# Editing a nanobody against a Menderavirus SET domain-containing protein

The target is a SET domain-containing protein from Menderavirus, possibly one domain of it.

Target sequence: MNDPFYIQKSEVHGRGCFAARKILTGEMIRVAVILVQRDTDSDHLFPWDRENKSICLSAVSLCNSSEKPNLKIIEVNKEHLTKTFRATRDIEPGEEIFLKYRI

Starting nanobody (VHH), numbered sequentially along the chain: QVQLVESGGGLVQAGGSLRLSCTASGRIDDNYVMAWFRQAPGKERDRVSAIAWSDGSTWYHDSVKGRFTISRDNAKNTVYLQMNSLKPEDTAVYYCAAFDTTFRLFEEAKEYWGQGTQVTVSS

Backbone model:
């Protein structure tokens, strides 16, 4: 899977997720996930269900949070083990990708 | 491993033009984003323009949009920055950078930097 993300040092905090090409407003990017046990010690985990958390097989696992995200999760497919993201605006190559995490 | 060599810098009067070149002495493929950065004295290094090797899409900082054009020659592993209507504010050391965006779980893209070329725009 050749998704449009890569990991780089972030000016915001630590490492971040960046666009490897232009991503258009509304463009959807589907990534595969793997499941790990809920008590797994990692900062790259996303919610899944009561027994599991997920790791995206993508740099999107390392997105920093922003109150003004340029990417959103729009679907979690538990049958196919995927997550689908949608760009909220045009994102240019080399631009950092942000999600909005809820605490 | 990629080595980057910039050329084309120099002294020019305001309103003038310069063309920077950056040649890679290694394999550049569709997984690369190439970019120009600049650093003025006492300031942080800022991204000026970028081009995705995969599809040729480009980005420009607002301060250079309409005046600067990034382009590439795939056969020569070369990226160019055409700088028109130069202003004293454009004075900086310009750096070429290459980012290998090949996905590796939890690993940063490898980055390669040139040594920089001085651009000086006089009033």
């Amino acid at each position: 899977m050749n998704d449009p993300f890569y990991i780089q040092k972030s000016e915001v905090h630590g490492r971040g997720c960046f666009a490897a090409r232009k991503i258009l407003t509304g463009e959807m990017i589907r990534v595969a996930v793997i499941l790990v046990q809920r008590d797994t010690d990692s900062d790259h985990l996303f919610p899944w269900d009561r027994e599991n958390k997920s790791i995206c097989l993508s740099a999107v696992s390392l997105c920093n949070s922003s109150e003004k995200p340029n990417l959103k999760i729009i679907e979690v497919n538990k049958e196919h083990l995927t997550k689908t993201f949608r760009a909220t605006r045009d994102i240019e190559p080399g631009e950092e990708i942000f999600l909005k995490y809820r605490i | 491993q990629v080595q980057l060599v910039e050329s084309g810098g120099g002294l020019v009067q305001a309103g003038g033009s310069l063309r920077l070149s950056c040649t890679a002495s290694g394999r550049i493929d569709d997984n690369y984003v190439m970019a120009w950065f600049r650093q003025a004295p006492g300031k942080e290094r800022d991204r000026v323009s970028a081009i995705a090797w995969s599809d040729g899409s480009t980005w420009y900082h607002d301060s250079v949009k309409g005046r600067f054009t990034i382009s590439r020659d795939n056969a020569k592993n070369t990226v160019y920055l055409q700088m028109n209507s130069l202003k004293p504010e454009d004075t900086a050391v310009y750096y070429c950078a290459a980012f290998d965006t090949t996905f590796r779980l939890f690993e940063e893209a490898k980055e390669y930097w040139g040594q920089g070329t001085q651009v000086t725009v006089s009033s």

All structures and binding outcomes here are computed predictions, not measurements.

## S57D

Binder S57, in CDR2, hydrogen-bonds to the backbone of target K22. Aspartate here is a predicted loss, so the starting design remains the current lead. The mutant cannot be placed reliably on the target, leaving no contacts to explain the result.

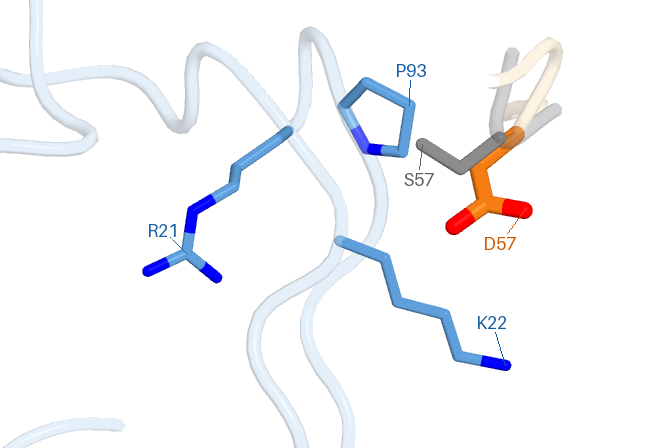
S57D beside target R21, K22 and P93, with the old side chain gray, the new one orange and target residues blue. These views use one predicted model apiece and draw its polar contacts as dashes; the text counts only contacts that most of the models share.

## S57H + F103N

Binder S57 bonds to the target's K22 backbone, while F103 in CDR3 rests on target L57 and S58. The pair is predicted to be advantageous, and both edits enter the current lead. H57 lies against target K22 and P93, and N103 touches target N2. The histidine ring may offer more packing surface than serine, but neither edit can be credited alone.

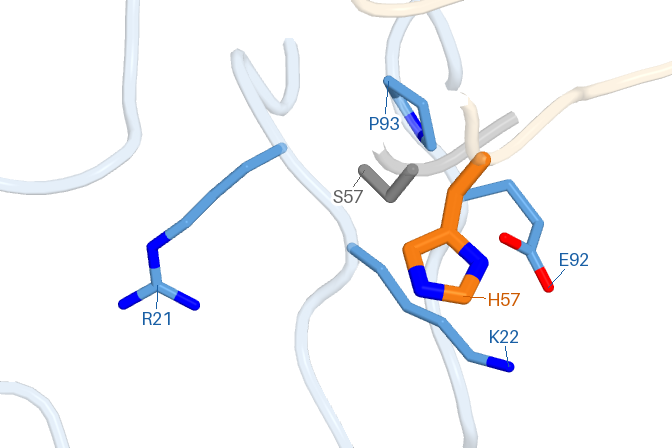
S57H with target R21, K22, E92 and P93.

## F106W

In CDR3, F106 touches target I55 and hydrogen-bonds through its backbone to target R15. Tryptophan brings a predicted gain and is carried forward. W106 keeps those contacts, reaches target L57 and L62, and hydrogen-bonds to the target backbone at C56 and S58. Binder N103 also gains a bond to target D3. The larger indole probably fills this hydrophobic site better, and it supplies an NH donor that phenylalanine lacks.

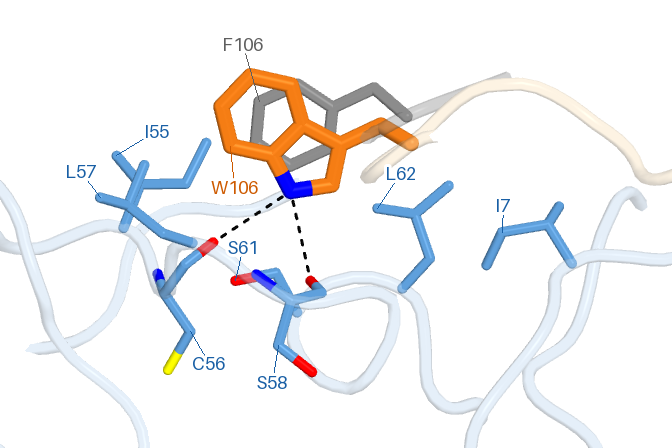
F106W among target I55, C56, L57, S58 and L62.

## W59F

W59 in CDR2 leans on target E92 and E95. Phenylalanine is predicted to be tolerated, with about the same result, and the current lead keeps W59. F59 meets the same glutamates, while binder R47 gains contact with target G94 and binder D55 bonds to the target's K22 backbone. A smaller aromatic ring seems sufficient to cover this patch.

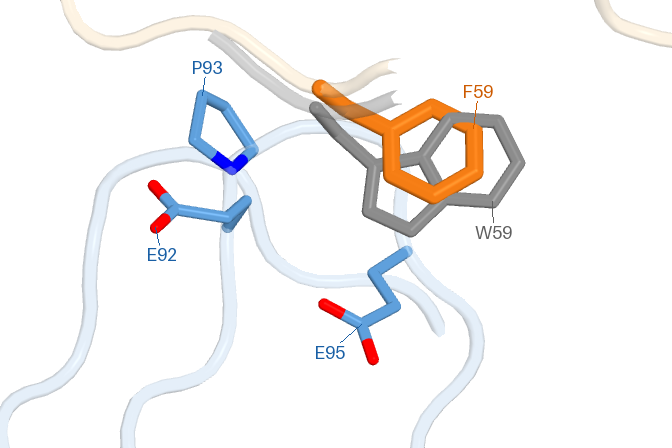
W59F beside target E92, P93 and E95.

## N103Y + W106G

Binder N103 bonds to target D3, and binder W106 sits among target I55, L57 and L62. Replacing both gives a large predicted loss, and neither edit is kept. No dependable binding arrangement emerges. Removing the indole is a plausible cause, though the tyrosine's effect cannot be separated from it.

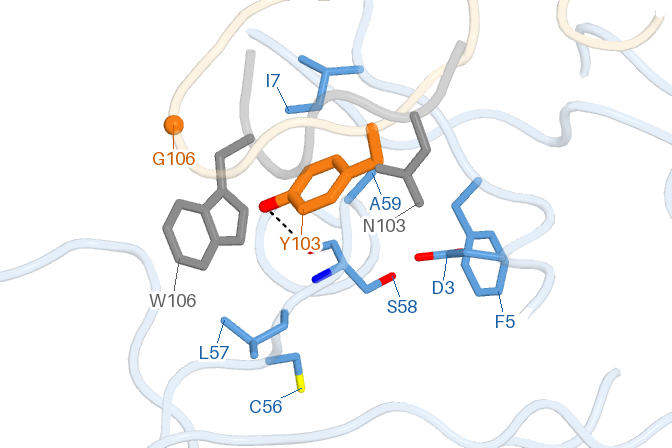
N103Y + W106G with target D3, F5, I7, C56, L57 and S58.

## V33T

V33 in CDR1 contacts target A20. Threonine is predicted to be severely damaging, so valine stays. The mutant's position on the target is uncertain. Because the two side chains are close in size and shape, the likely problem is a hydroxyl replacing a methyl at a nonpolar contact.

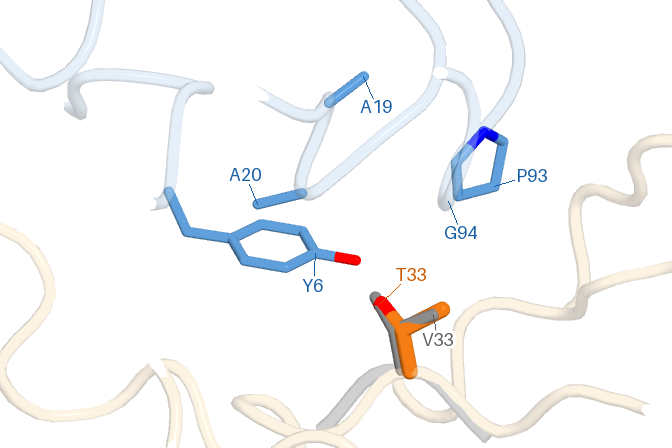
V33T near target Y6, A19, A20, P93 and G94.

## W59N + F99G

Binder W59 covers target E92 and E95, and F99 in CDR3 lies against target Y6 and Q8. This mutant is far inferior by the score and is set aside. Its modelled complex is too uncertain to interpret. Losing both aromatic rings probably strips packing from two loops, with each edit's share unknown.

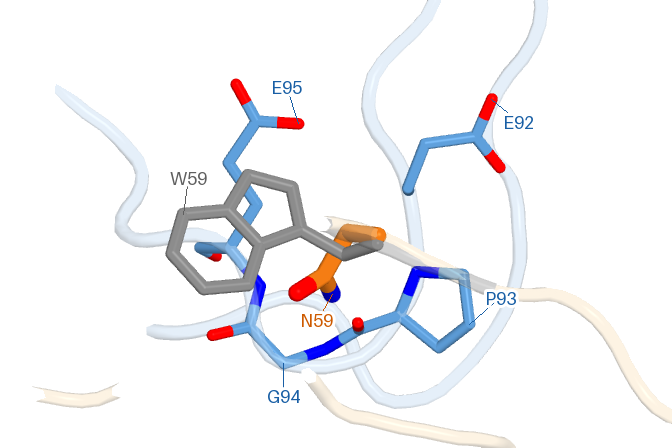
W59N laid onto the earlier design's pose, near target E92, P93, G94 and E95.

## W106K

Binder W106 combines packing against target I55, L57 and L62 with bonds to the target backbone. Lysine produces a large predicted loss and is dropped. K106 finds no lasting partner, and contacts shift elsewhere: binder R47 forms a salt bridge with target E11, while binder R104 takes over from N103 in bonding to target D3. A flexible, charged side chain is probably a poor match for the hydrophobic site.

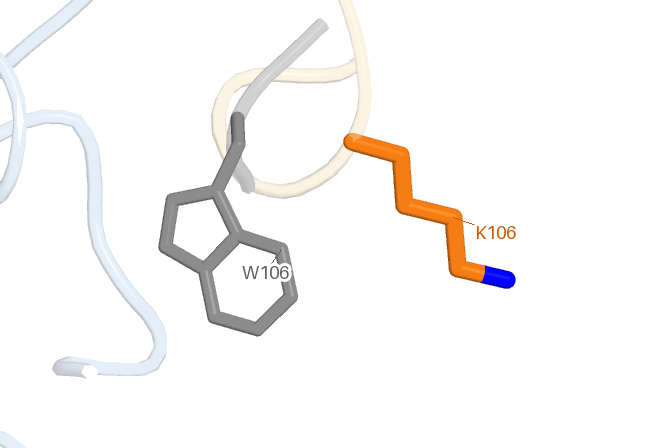
W106K with the old binder laid onto the new pose and no target residue close enough to draw.

## H57D

Binder H57 rests against target K22 and P93. Aspartate is inferior by the score, and histidine remains. D57 touches the same residues, although the bond from binder N103 to target D3 disappears. No salt bridge with the target lysine appears, so the carboxylate may pay for shedding water with little in return. That would also fit S57D.

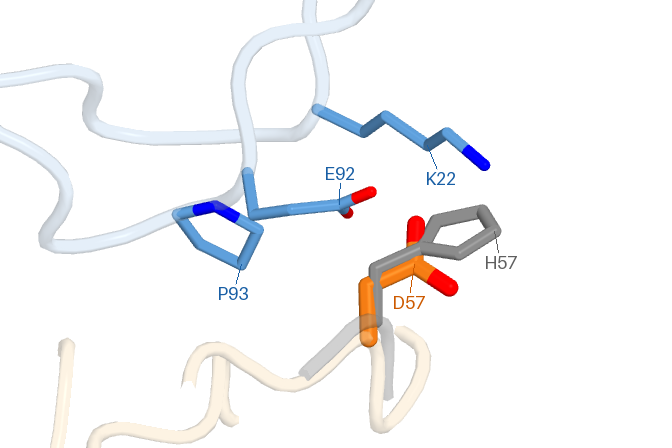
H57D beside target K22, E92 and P93.

## V33I + F99K

Binder V33 meets target A20, while binder F99 meets target Y6 and Q8. Together these edits are predicted to be very damaging, leaving the current lead unchanged. The nanobody has no well-defined placement. Isoleucine could crowd a tight contact, or lysine could put charge where nonpolar packing is preferred; this mutant does not distinguish the two.

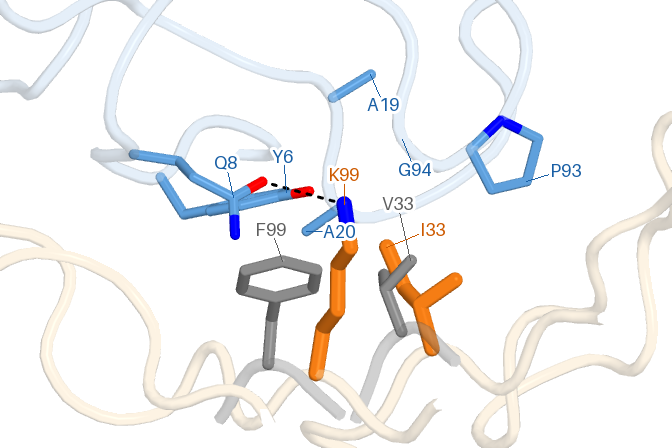
V33I + F99K with target Y6, Q8, A20 and P93.

## F99N

The ring of binder F99 spans target Y6 and Q8. A large predicted loss follows with asparagine, which is not kept. N99 touches only Y6. Target Q8 picks up contacts with binder A109 and E111 but loses its bond to binder R47. A short polar side chain apparently cannot replace the ring's hydrophobic surface.

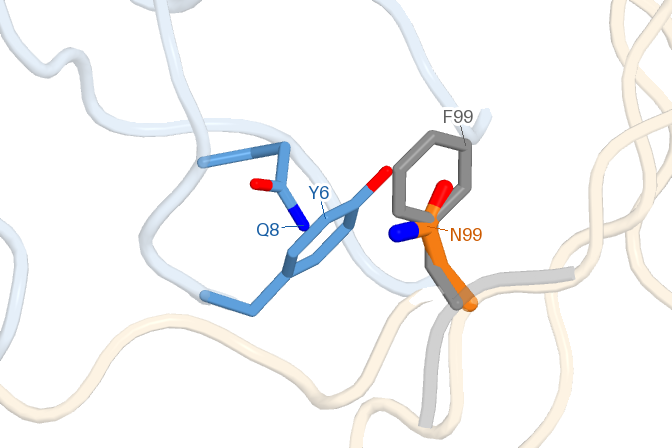
F99N beside target Y6 and Q8.

## W106V

Binder W106 reaches target I55, L57 and L62. By the score, valine is far inferior, and tryptophan stays. No trustworthy complex is predicted. Hydrophobicity alone seems insufficient here, as valine has neither the reach of an aromatic ring nor the indole's hydrogen-bond donor.

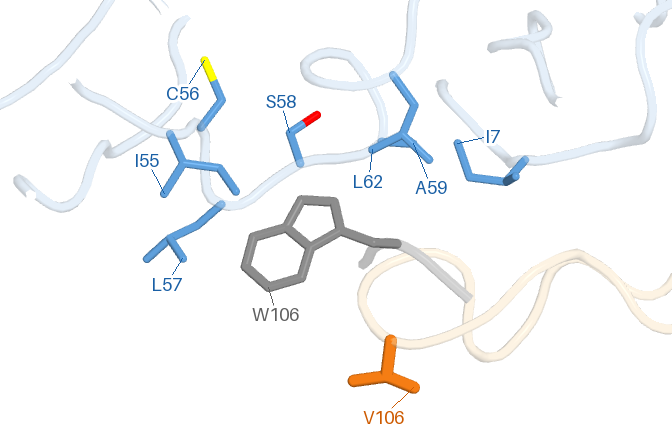
W106V laid onto the earlier design's pose, among target I55, C56, L57, S58 and L62.

## W106P

Besides its side-chain contacts, binder W106 uses its backbone to bond to target R15. Proline is predicted to be highly damaging and is discarded. How the mutant would sit on the target is unresolved. Proline removes both the aromatic bulk and the backbone NH, and it restricts loop shape, any of which could contribute.

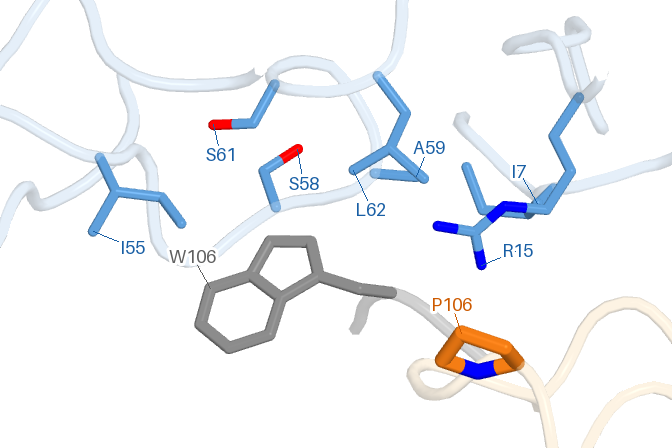
W106P laid onto the earlier design's pose, near target I7, R15, I55, S58 and L62.

## T101S

T101 in CDR3 nestles against target Y6 and A20. Shortening it to serine causes a large predicted loss, so the current lead retains threonine. The mutant yields no reliable contacts. The missing methyl group may be needed to fill space against the target, or its branching may help hold the loop in shape.

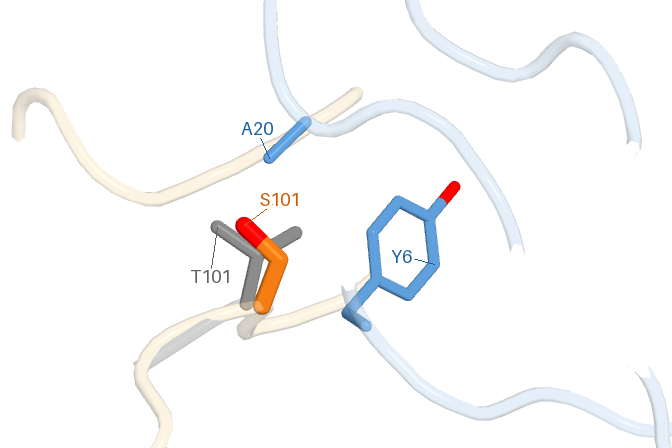
T101S laid onto the earlier design's pose, beside target Y6 and A20.

## F99L

Binder F99 presses against target Y6 and Q8. Leucine is about level by the score and is not adopted. L99 preserves both contacts. Binder E111 gains a bond to target Q8, and binder R47 and W106 gain packing with target E11 and H44 respectively, while binder N103 loses its bond to target D3. Set beside F99N, this suggests that position 99 needs nonpolar bulk but not necessarily a ring.

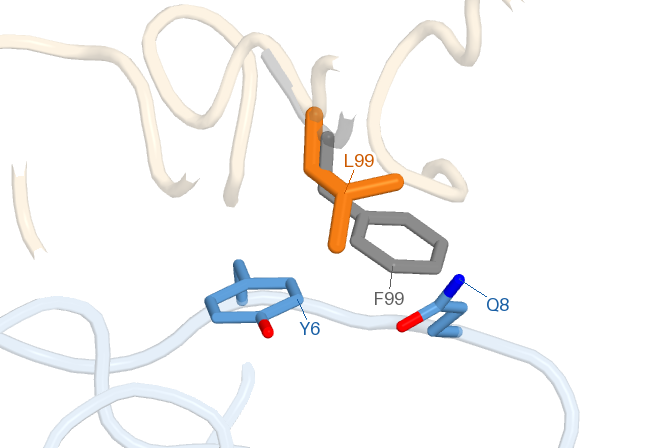
F99L with target Y6 and Q8.

## L105Y

L105 in CDR3 contacts target L57. Tyrosine is predicted to be damaging, and leucine is retained. Y105 still touches L57 and adds a backbone-to-backbone bond with target A59. Binder E108 gains a salt bridge to target R15, but binder W106 loses its backbone bond to that arginine and binder N103 releases target D3. The larger ring may shift the loop at a cost that the new contacts do not repay.

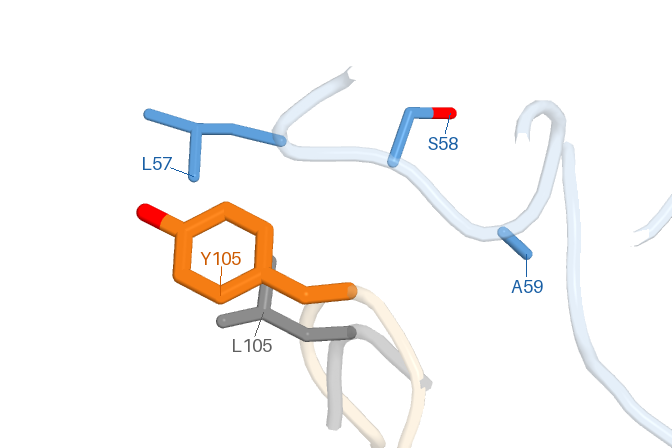
L105Y near target L57, S58 and A59.

## E108N

E108 in CDR3 lies along target I7 and R15. The asparagine mutant is superior by the score and becomes the current lead. N108 hydrogen-bonds to target R15. Binder R47 trades its backbone bond to target E11 for a salt bridge, and binder D46 no longer sits near that like-charged glutamate. The shorter amide may fit R15 better while letting nearby charges settle. The bond from binder N103 to target D3 is lost here too, so it appears dispensable.

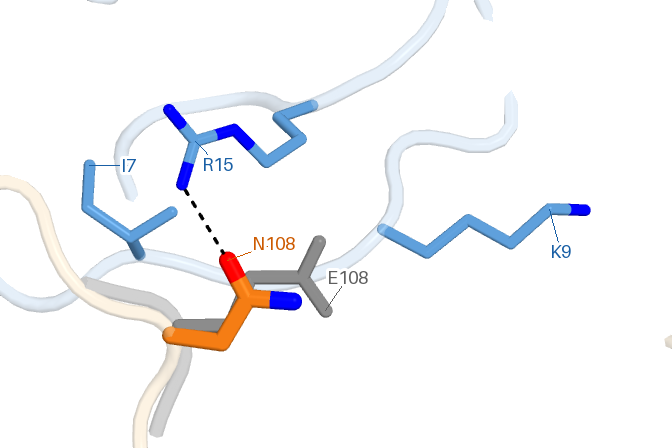
E108N with target I7, K9 and R15.

## A52Y + L105G

A52 in CDR2 abuts target P93, and binder L105 now touches target M1 and L57. The result is a large predicted loss, and both edits are left behind. The prediction settles on no credible binding geometry. Tyrosine may be too big for the space by P93, while glycine removes packing and may loosen CDR3; either or both could be responsible.

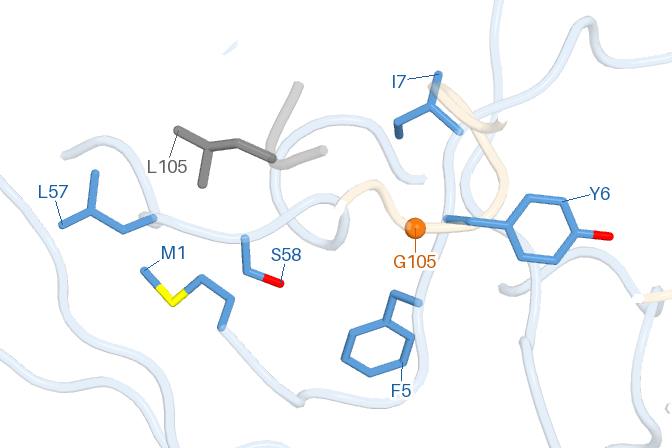
L105G laid onto the earlier design's pose, near target M1, F5, Y6, I7, L57 and S58.

## A52G + F99I

Binder A52 contacts target P93, and binder F99 contacts target Y6 and Q8. This combination is a predicted gain, and both edits join the current lead. G52 only grazes P93, which binder V33 now reaches, while I99 keeps the phenylalanine's partners. Binder R47 gains a bond to the target's K9 backbone, and binder E111 gains one to target Q8. The smaller side chains may let the surfaces settle closer, though neither edit is tested alone.

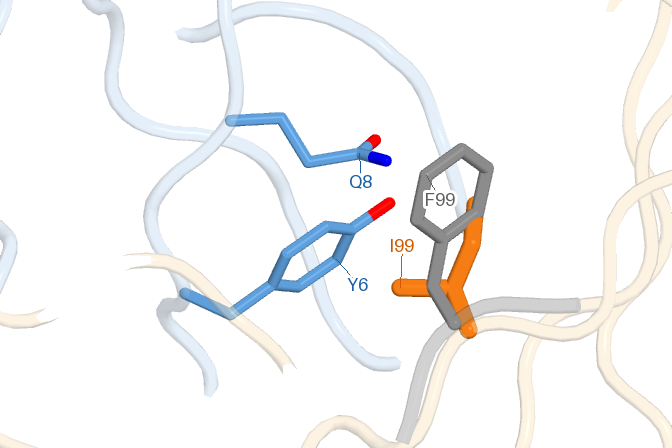
F99I beside target Y6 and Q8.

## A52G + S57H + F99I + F103N + F106W + E108N

The best design overall carries these edits. It is far superior to the start by the score, and its interface is predicted with confidence.

Final sequence: QVQLVESGGGLVQAGGSLRLSCTASGRIDDNYVMAWFRQAPGKERDRVSAIGWSDGHTWYHDSVKGRFTISRDNAKNTVYLQMNSLKPEDTAVYYCAAIDTTNRLWENAKEYWGQGTQVTVSS

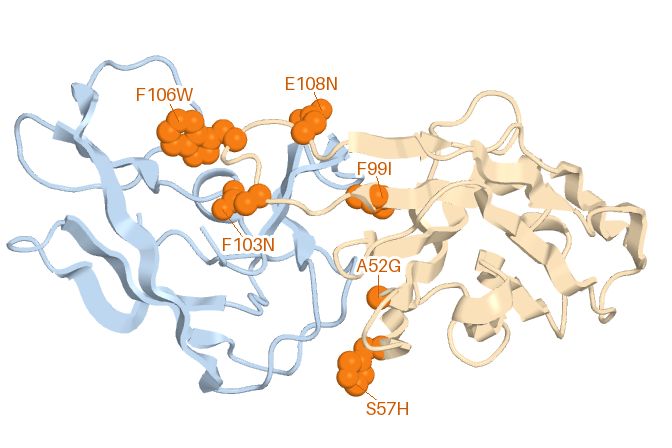
The whole final complex, with the target pale blue, the binder pale orange and side chains that differ from the start as orange spheres.

## What the predictions favor against this target

In the binder's CDR3, the predictions favor tryptophan at 106, where it packs among target I55, C56, L57 and L62 and bonds to the target backbone. Phenylalanine does less well, and lysine, valine and proline do far worse. At binder 108, asparagine bonding to target R15 is preferred to glutamate, despite the arginine's positive charge. At binder 105, leucine is preferred to tyrosine against target L57.

The target surface around Y6, Q8 and A20 appears to want closely fitted nonpolar groups: binder V33, T101 and a sizeable hydrophobic residue at 99. Phenylalanine and leucine both serve there, as does isoleucine alongside G52. In CDR2, the favored design sets histidine at 57 against target K22 and P93, and an aromatic ring at 59 against target E92 and E95.

Polar contacts complete the modelled interface. Binder framework residues E44 and R47 form salt bridges with target K9 and E11 respectively, binder A109 pairs its backbone with that of target I7, and binder E111 bonds to target Q8. None of these positions is edited, so their importance is untested.

The predictions argue against aspartate at binder 57, asparagine at 99 and the loss of aromatic bulk at 106. They also warn against assuming that a conservative edit is safe near target A20, where V33T and T101S each bring a large predicted loss.